# Reading a nanobody interface, side chain by side chain

The target is an antibiotic biosynthesis monooxygenase from Bacillaceae, or possibly one domain of it, and the binder is a 121-residue nanobody. All structures and binding effects here are computed, and only experiments could confirm them.

Target: MFINQANFEGDKFNEDKIIEKIKNTIDQTKDVQGLLALECWKKKRNELVEYVLVTKWTTKKEFITWLSREEHVNEHKEMNKQEKQGISENRIFKKTIFQYEGVEVTEL

Starting binder: QVQLVESGGGSVQAGGSLRLSCAASGYLLDLASVAWFRQAPGKGDERVAVILIEDSDTNYADSVKGRFTISQDNAKNTVYLQMNSLKPEDTALYYCASVNLSYTDPNRYNWGQGTQVTVSS

Modelled complex:
Amino acid sequence: MFINQANFEGDKFNEDKIIEKIKNTIDQTKDVQGLLALECWKKKRNELVEYVLVTKWTTKKEFITWLSREEHVNEHKEMNKQEKQGISENRIFKKTIFQYEGVEVTEL
Amino acid sequence: QVQLVESGGGSVQAGGSLRLSCAASGYLLDLASVAWFRQAPGKGDERVAVILIEDSDTNYADSVKGRFTISQDNAKNTVYLQMNSLKPEDTALYYCASVNLSYTDPNRYNWGQGTQVTVSS
């Protein structure tokens, strides 16, 4: 089992934009081959909010296949071209990625 | 940031062959995948081939299947597109794109500036 954890941290006034990004990501995972589960966690800290999106996959290859799909790459190319003189997402939130191998606790 | 530089474009008669190169500024093995895209005038971008770097698994657009071959050379940090039996419809700006596994958002994806391929009748 392969696990991808995406952490989204930003100012609480940008929470709605963070939620919108996560919703769009979740929509893109509908009916995807090899997706076993997803979870979303929230934490507030003073003026900051953090969302954590965890996706669990049968194999790393299926995650990479989803990540590398043509329509997603094309969307990001178009966004990058349009954002050349605009506000980038990294000014709204910081995204950090962690990846794990899933271990069955019964096998430890 | 990984940078991608394409080369090997040019003009060729229909039925001819070209080999494109996509040189990465870093290690290919740090990438999840590399793909070749093409953009013809007045059309959207089409992915013609993709290679998953870890296991060298490949996929092709139906329009190029059997004619184009994507490959990798990890020692040279370069991905190739061998294009055979070229048709006028293959005329486009060809560029490569890479996907990183780990990154700081938003630039998980990298693109080269492209190399022109022109196929004459």

Numbering runs sequentially along each chain, without an antibody scheme.

The binder starts against a largely helical surface. Its A32, L52 and L101 gather around target I64, while S33 hydrogen-bonds to target S68. Acidic CDR2 residues pair with target K60 and K61. The framework contributes too: F37, D45, R47, Y95 and W111 cover the target from S68 to N80. CDR3 reaches both the helical surface and the strand carrying target I97.

Each trial modifies the best design so far, called the parent. Substituted residues always belong to the binder.

## Trial 1: V99→K

V99, in CDR3, rests against target L67 and S68. Predicted affinity after V99→K turns out lower. No reliable pose emerges, so any explanation is tentative, but a long, charged side chain may sit poorly beside leucine. The parent stays.

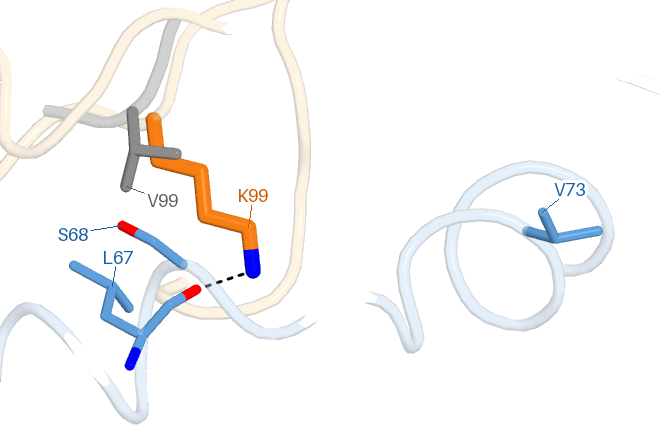
V99→K near target L67, S68 and V73, with the old side chain gray, the new one orange and target residues blue. Here and below, any dashes link polar atoms that lie close in one sampled model; the text follows the consensus of the predictions, so the two can differ.

## Trial 2: S33→F and R108→D

S33, in CDR1, hydrogen-bonds to target S68, and R108, in CDR3, touches L67. The model estimates that the pair boosts binding, and both are kept. F33 spreads across target I64, L67, S68 and V73, while D108 finds no steady partner. Covering this mostly hydrophobic patch plausibly outweighs the lost hydrogen bond, though neither substitution is tested alone.

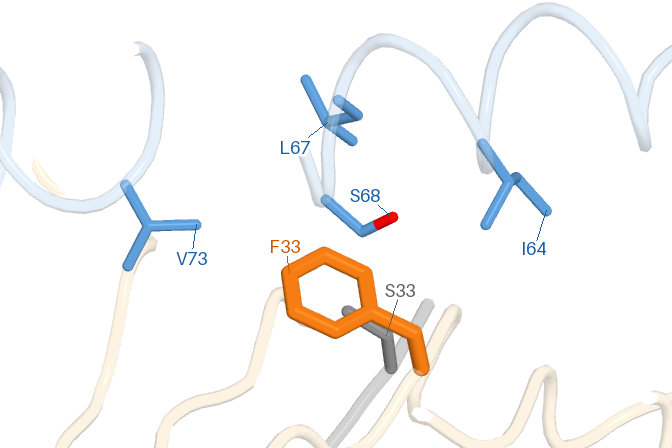
S33→F with target I64, L67, S68 and V73.

## Trial 3: F33→S and P106→R

F33 covers that patch, and P106 lies against target K95. Introducing these substitutions sharply lowers predicted affinity, so neither is kept. S33 recovers its hydrogen bond to S68, and R106 forms a salt bridge with target E83. These polar contacts may not repay the loss of the ring.

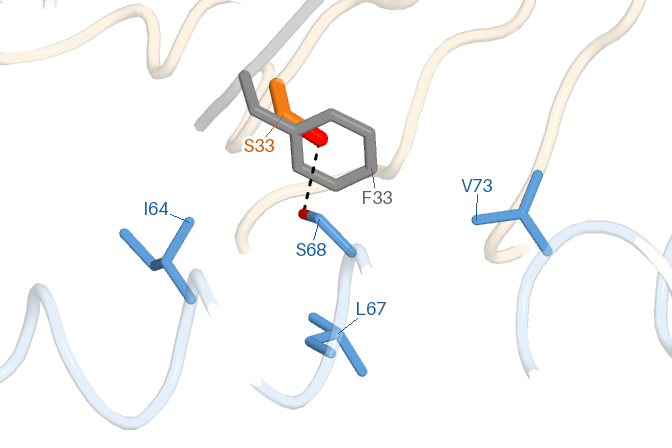
F33→S with target I64, L67, S68 and V73.

## Trial 4: L52→W and Y109→N

L52 touches target K61. Y109 hydrogen-bonds to H72 and the L67 backbone, and leans on L67, V73 and H76. The computed verdict on this pair is strongly unfavorable, and the parent stands. Without a dependable pose, the effect of adding tryptophan cannot be separated from that of removing tyrosine.

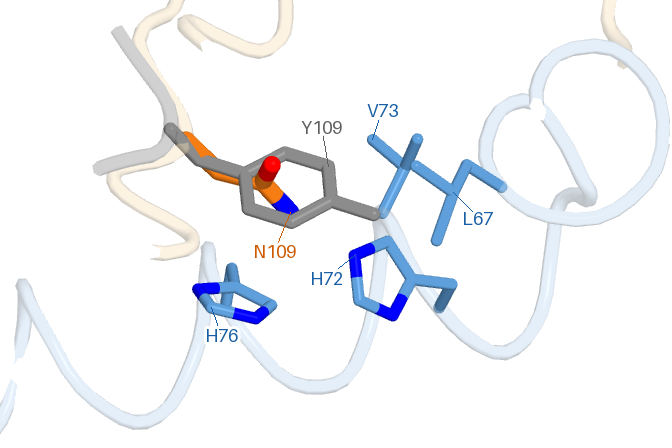
Y109→N with target L67, H72, V73 and H76.

## Trial 5: D108→L

D108 has no consistent target contact. Relative to the parent, D108→L makes the predicted interaction stronger, and it is carried forward. L108 settles against target I97. Leucine probably helps by offering a hydrophobic surface where aspartate held an unpartnered charge.

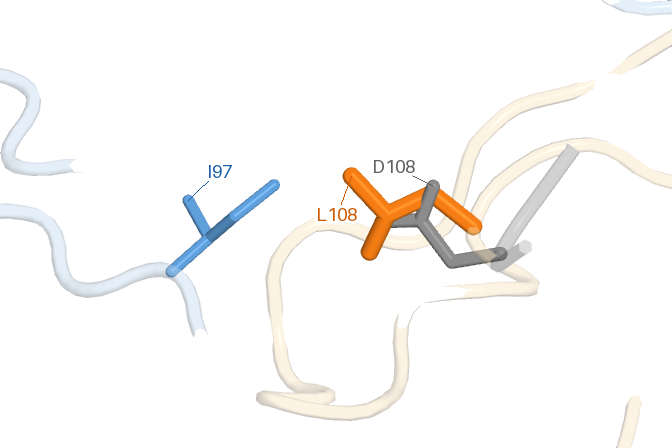
D108→L beside target I97.

## Trial 6: Y109→K

Y109 hydrogen-bonds to target H72 and the L67 backbone while resting on V73 and H76. Modelled affinity after Y109→K turns out much lower, and tyrosine stays. K109 instead pairs with target E83. That salt bridge apparently cannot replace a side chain combining a broad ring with a hydrogen-bonding tip.

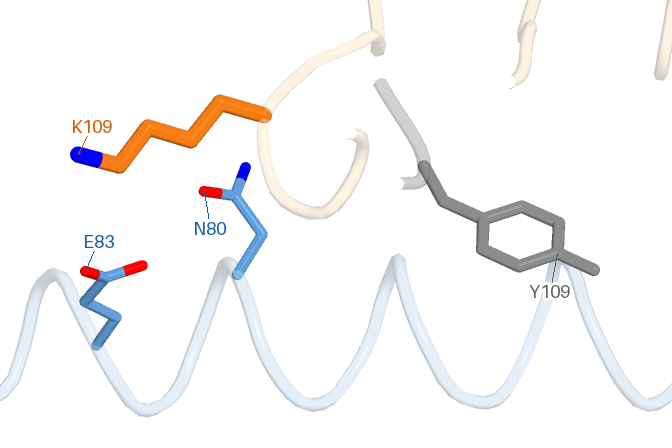
Y109→K with target N80 and E83, the parent overlaid on the new pose.

## Trial 7: L101→E

L101 nestles against target F63, I64 and Q99. The model estimates that L101→E greatly diminishes binding, so it is dropped. E101 gives up those contacts for a salt bridge with target K60. Exposed charge pairs compete with water, and this one is probably worth less than the hydrophobic packing it replaces.

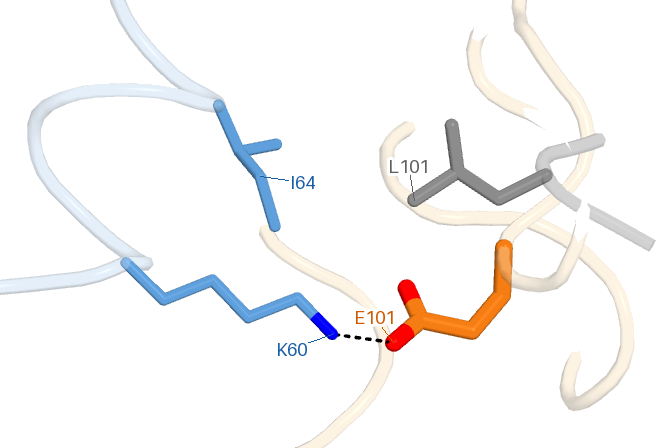
L101→E with target K60 and I64, the parent overlaid on the new pose.

## Trial 8: F33→S and T104→S

F33 lies over target I64, L67 and S68, and T104 touches F98. Introducing both serines lowers predicted affinity steeply, and the parent is retained. S33 hydrogen-bonds to S68, while S104 has no lasting contact. Both substitutions remove nonpolar surface, so either could be responsible.

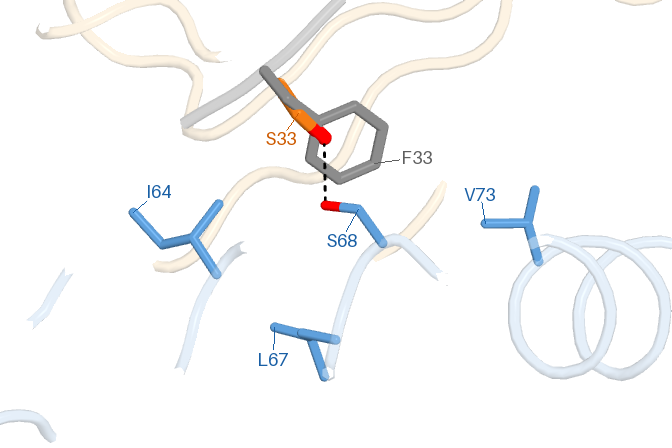
F33→S with target I64, L67, S68 and V73.

## Trial 9: A97→Y and V99→F

Binder A97 just grazes target V73, and V99 grazes L67. The computed call on the pair is very unfavorable, and both are discarded. Y97 meets target V73 and hydrogen-bonds to H76, while F99 reaches L67, H72, H76 and I97. However, binder Y109 loses its hydrogen bonds to H72 and the L67 backbone. The added rings seem to compete for space that Y109 already uses well.

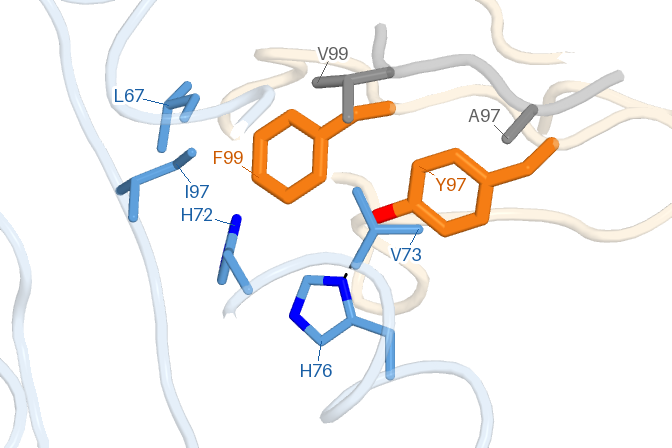
A97→Y and V99→F with target L67, H72, V73, H76 and I97.

## Trial 10: F33→Q and Y103→F

F33 covers target I64, L67 and S68, whereas Y103 only brushes I97. Relative to the parent, the pair makes the predicted interaction far weaker, and it is set aside. The pose is too uncertain to interpret, though placing a polar amide on the hydrophobic patch is a reasonable suspect.

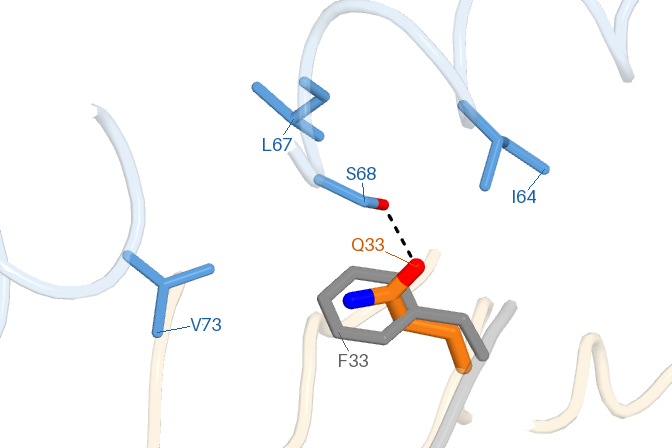
F33→Q with target I64, L67, S68 and V73.

## Trial 11: Y109→N

Y109, bonded to target H72 and the L67 backbone and lying against V73 and H76, now changes to asparagine alone. Predicted affinity turns out far lower, so the parent remains. N109 merely skims target N80, probably being too short to fill the tyrosine's place. This substitution could explain trial 4 without any harm from tryptophan.

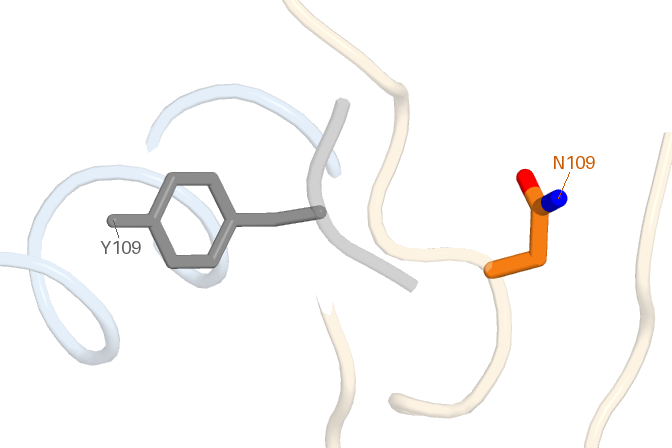
Y109→N, with the parent overlaid on the new pose.

## Trial 12: D55→I

D55, in CDR2, forms a salt bridge with target K61. The model estimates that D55→I leaves binding about the same, and aspartate stays. I55 lies against K61 instead. Lysine offers a hydrocarbon stem as well as a charged tip, which may explain why either partner serves.

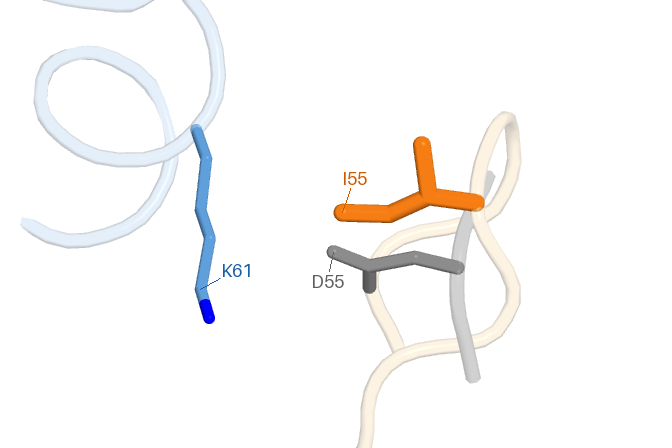
D55→I beside target K61.

## Trial 13: L52→Y and P106→K

L52 touches target K61, and P106 touches K95. Introducing the pair raises predicted affinity, making this the new parent. Y52 extends along target K61, I64, T65 and S68, hydrogen-bonding to S68, while K106 pairs with E83. Binder Y109 loses its bond to H72. Either substitution could supply the gain, although a similar E83 bridge did not rescue trial 3.

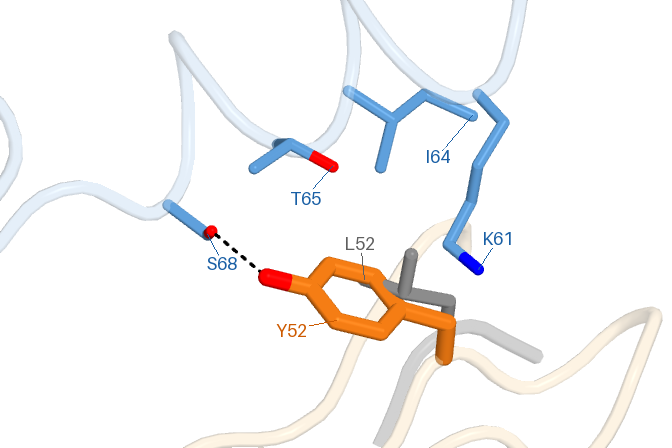
L52→Y with target K61, I64, T65 and S68.

## Trial 14: F33→S and T104→D

F33 sits on target I64, L67 and S68. T104 touches F98 and makes a backbone-to-backbone hydrogen bond with I97. The computed verdict is strongly unfavorable, and neither is kept. S33 bonds to S68, but D104 lacks a steady contact and binder Y52 lets go of S68. Loosening at both the helix and the strand may contribute.

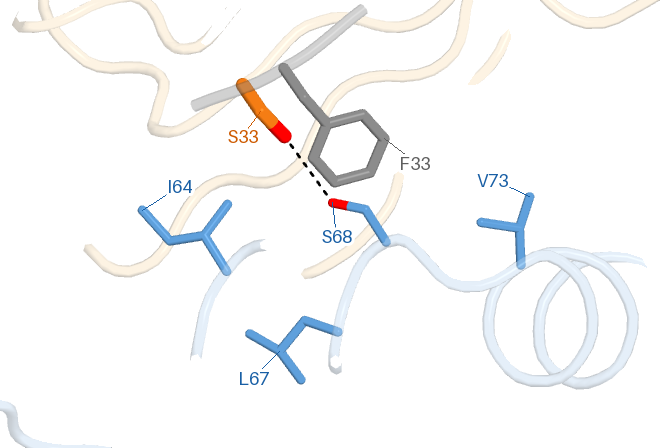
F33→S with target I64, L67, S68 and V73.

## Trial 15: A32→V and T104→I

A32 touches target I64, while T104 holds F98 and the I97 backbone. Relative to the parent, the pair makes the predicted interaction weaker, so it is dropped. Both new residues keep those partners, but binder L101 leaves I64 and K106 loses E83. Extra bulk may displace neighbors, though the contacts give no clear cause.

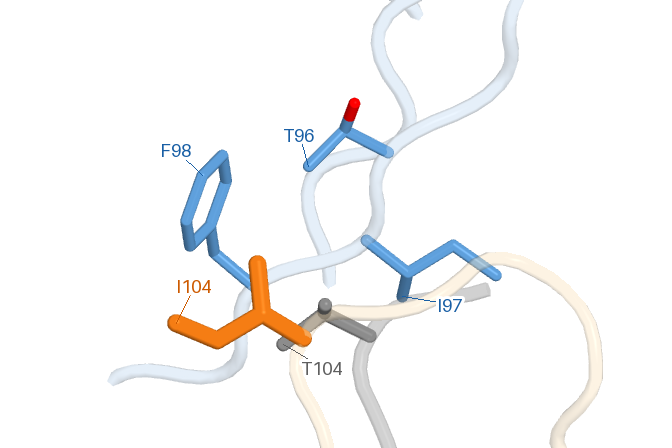
T104→I with target T96, I97 and F98.

## Trial 16: Y52→S

Y52 runs along target K61, I64, T65 and S68, hydrogen-bonding to the last. Modelled affinity after Y52→S turns out far lower, and tyrosine stays. No trustworthy pose is found. Serine retains a hydroxyl, so the ring's reach and surface probably matter.

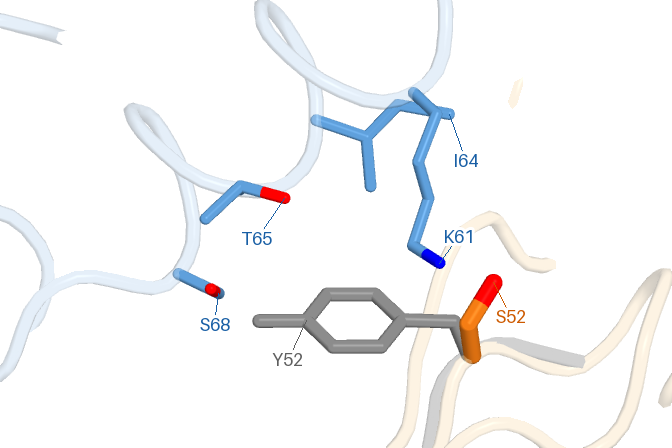
Y52→S with target K61, I64, T65 and S68, the variant overlaid on the parent's pose.

## Trial 17: F33→L and V50→G

F33 spans target I64, L67 and S68, and V50 lightly touches S68. The model estimates that the pair greatly diminishes binding, and the parent holds. L33 reaches only I64, G50 has no steady contact, and binder Y52 loses its bond to S68. Leucine may cover too little of the patch, but glycine could also loosen CDR2.

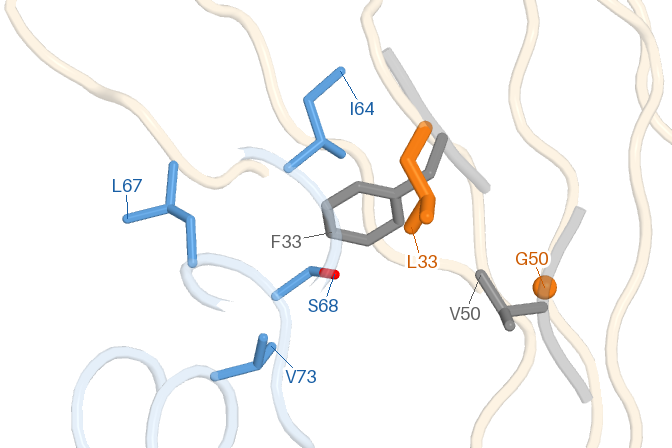
F33→L and V50→G with target I64, L67, S68 and V73.

## Trial 18: Y52→P

Y52 contacts the target helix from K61 to S68. Introducing proline lowers predicted affinity drastically, so it is not kept. P52 touches only I64, and the pose shifts, separating binder A32 from I64 and D55 from K61. As with serine, losing the ring is a likely cause, and proline may also distort the loop.

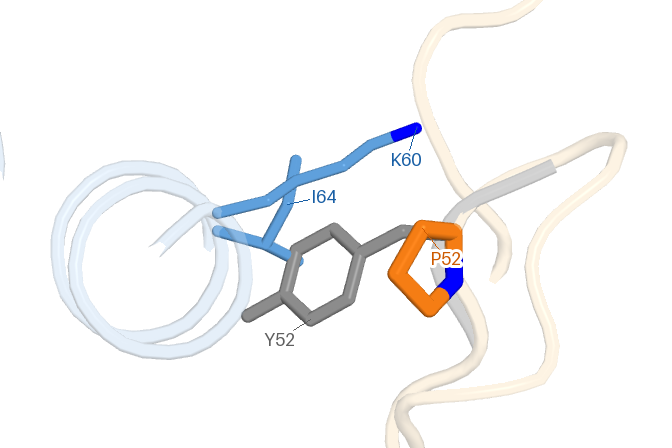
Y52→P with target K60 and I64, the parent overlaid on the new pose.

## Trial 19: Y109→N

In this parent, Y109 bonds to the target L67 backbone and rests on V73 and H76. The computed call on Y109→N is very unfavorable, and the parent stays. N109 makes no stable contact. Tyrosine therefore seems important even without its earlier bond to H72.

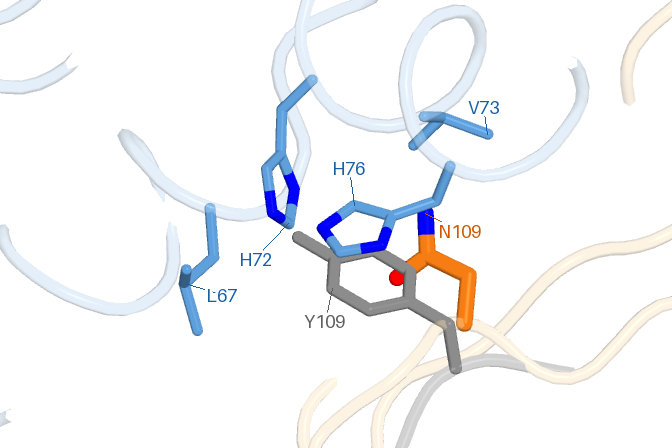
Y109→N with target L67, H72, V73 and H76.

## The resulting design

The best design comes from trial 13 and differs from the start by S33→F, L52→Y, P106→K and R108→L. It is predicted to bind far better than the starting nanobody, with a confidently modelled interface.

Final binder: QVQLVESGGGSVQAGGSLRLSCAASGYLLDLAFVAWFRQAPGKGDERVAVIYIEDSDTNYADSVKGRFTISQDNAKNTVYLQMNSLKPEDTALYYCASVNLSYTDKNLYNWGQGTQVTVSS

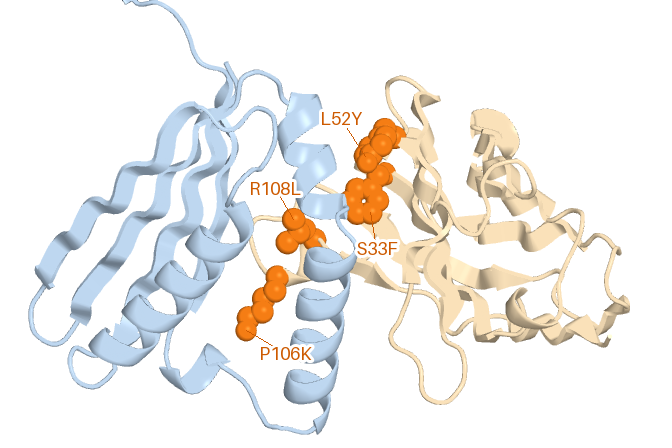
The final complex, with the target pale blue, the binder pale orange and side chains that differ from the start as orange spheres.

## What this target wants

The predictions favor broad aromatic coverage of the helical surface: binder F33 over target I64, L67 and S68, Y52 along K61 to S68, and Y109 against V73 and H76 with a hydrogen bond to the L67 backbone. Single substitutions support both tyrosines, whereas the evidence for F33 comes only from paired changes.

Around this core, the predictions favor leucine at binder 101, beside target I64, and leucine over aspartate at 108, although its I97 contact does not persist in the final model. The preferred design also retains T104 against the target strand and the framework contacts from S68 to N80. Charge looks best suited to the edges, where K106 meets target E83 and position 55 accepts aspartate or isoleucine beside K61.

The predictions argue against shrinking the aromatic side chains, trading the packing at 101 or 109 for a salt bridge, placing lysine at 99, or crowding 97 and 99 with rings together. A new contact has to be weighed against the ones it displaces.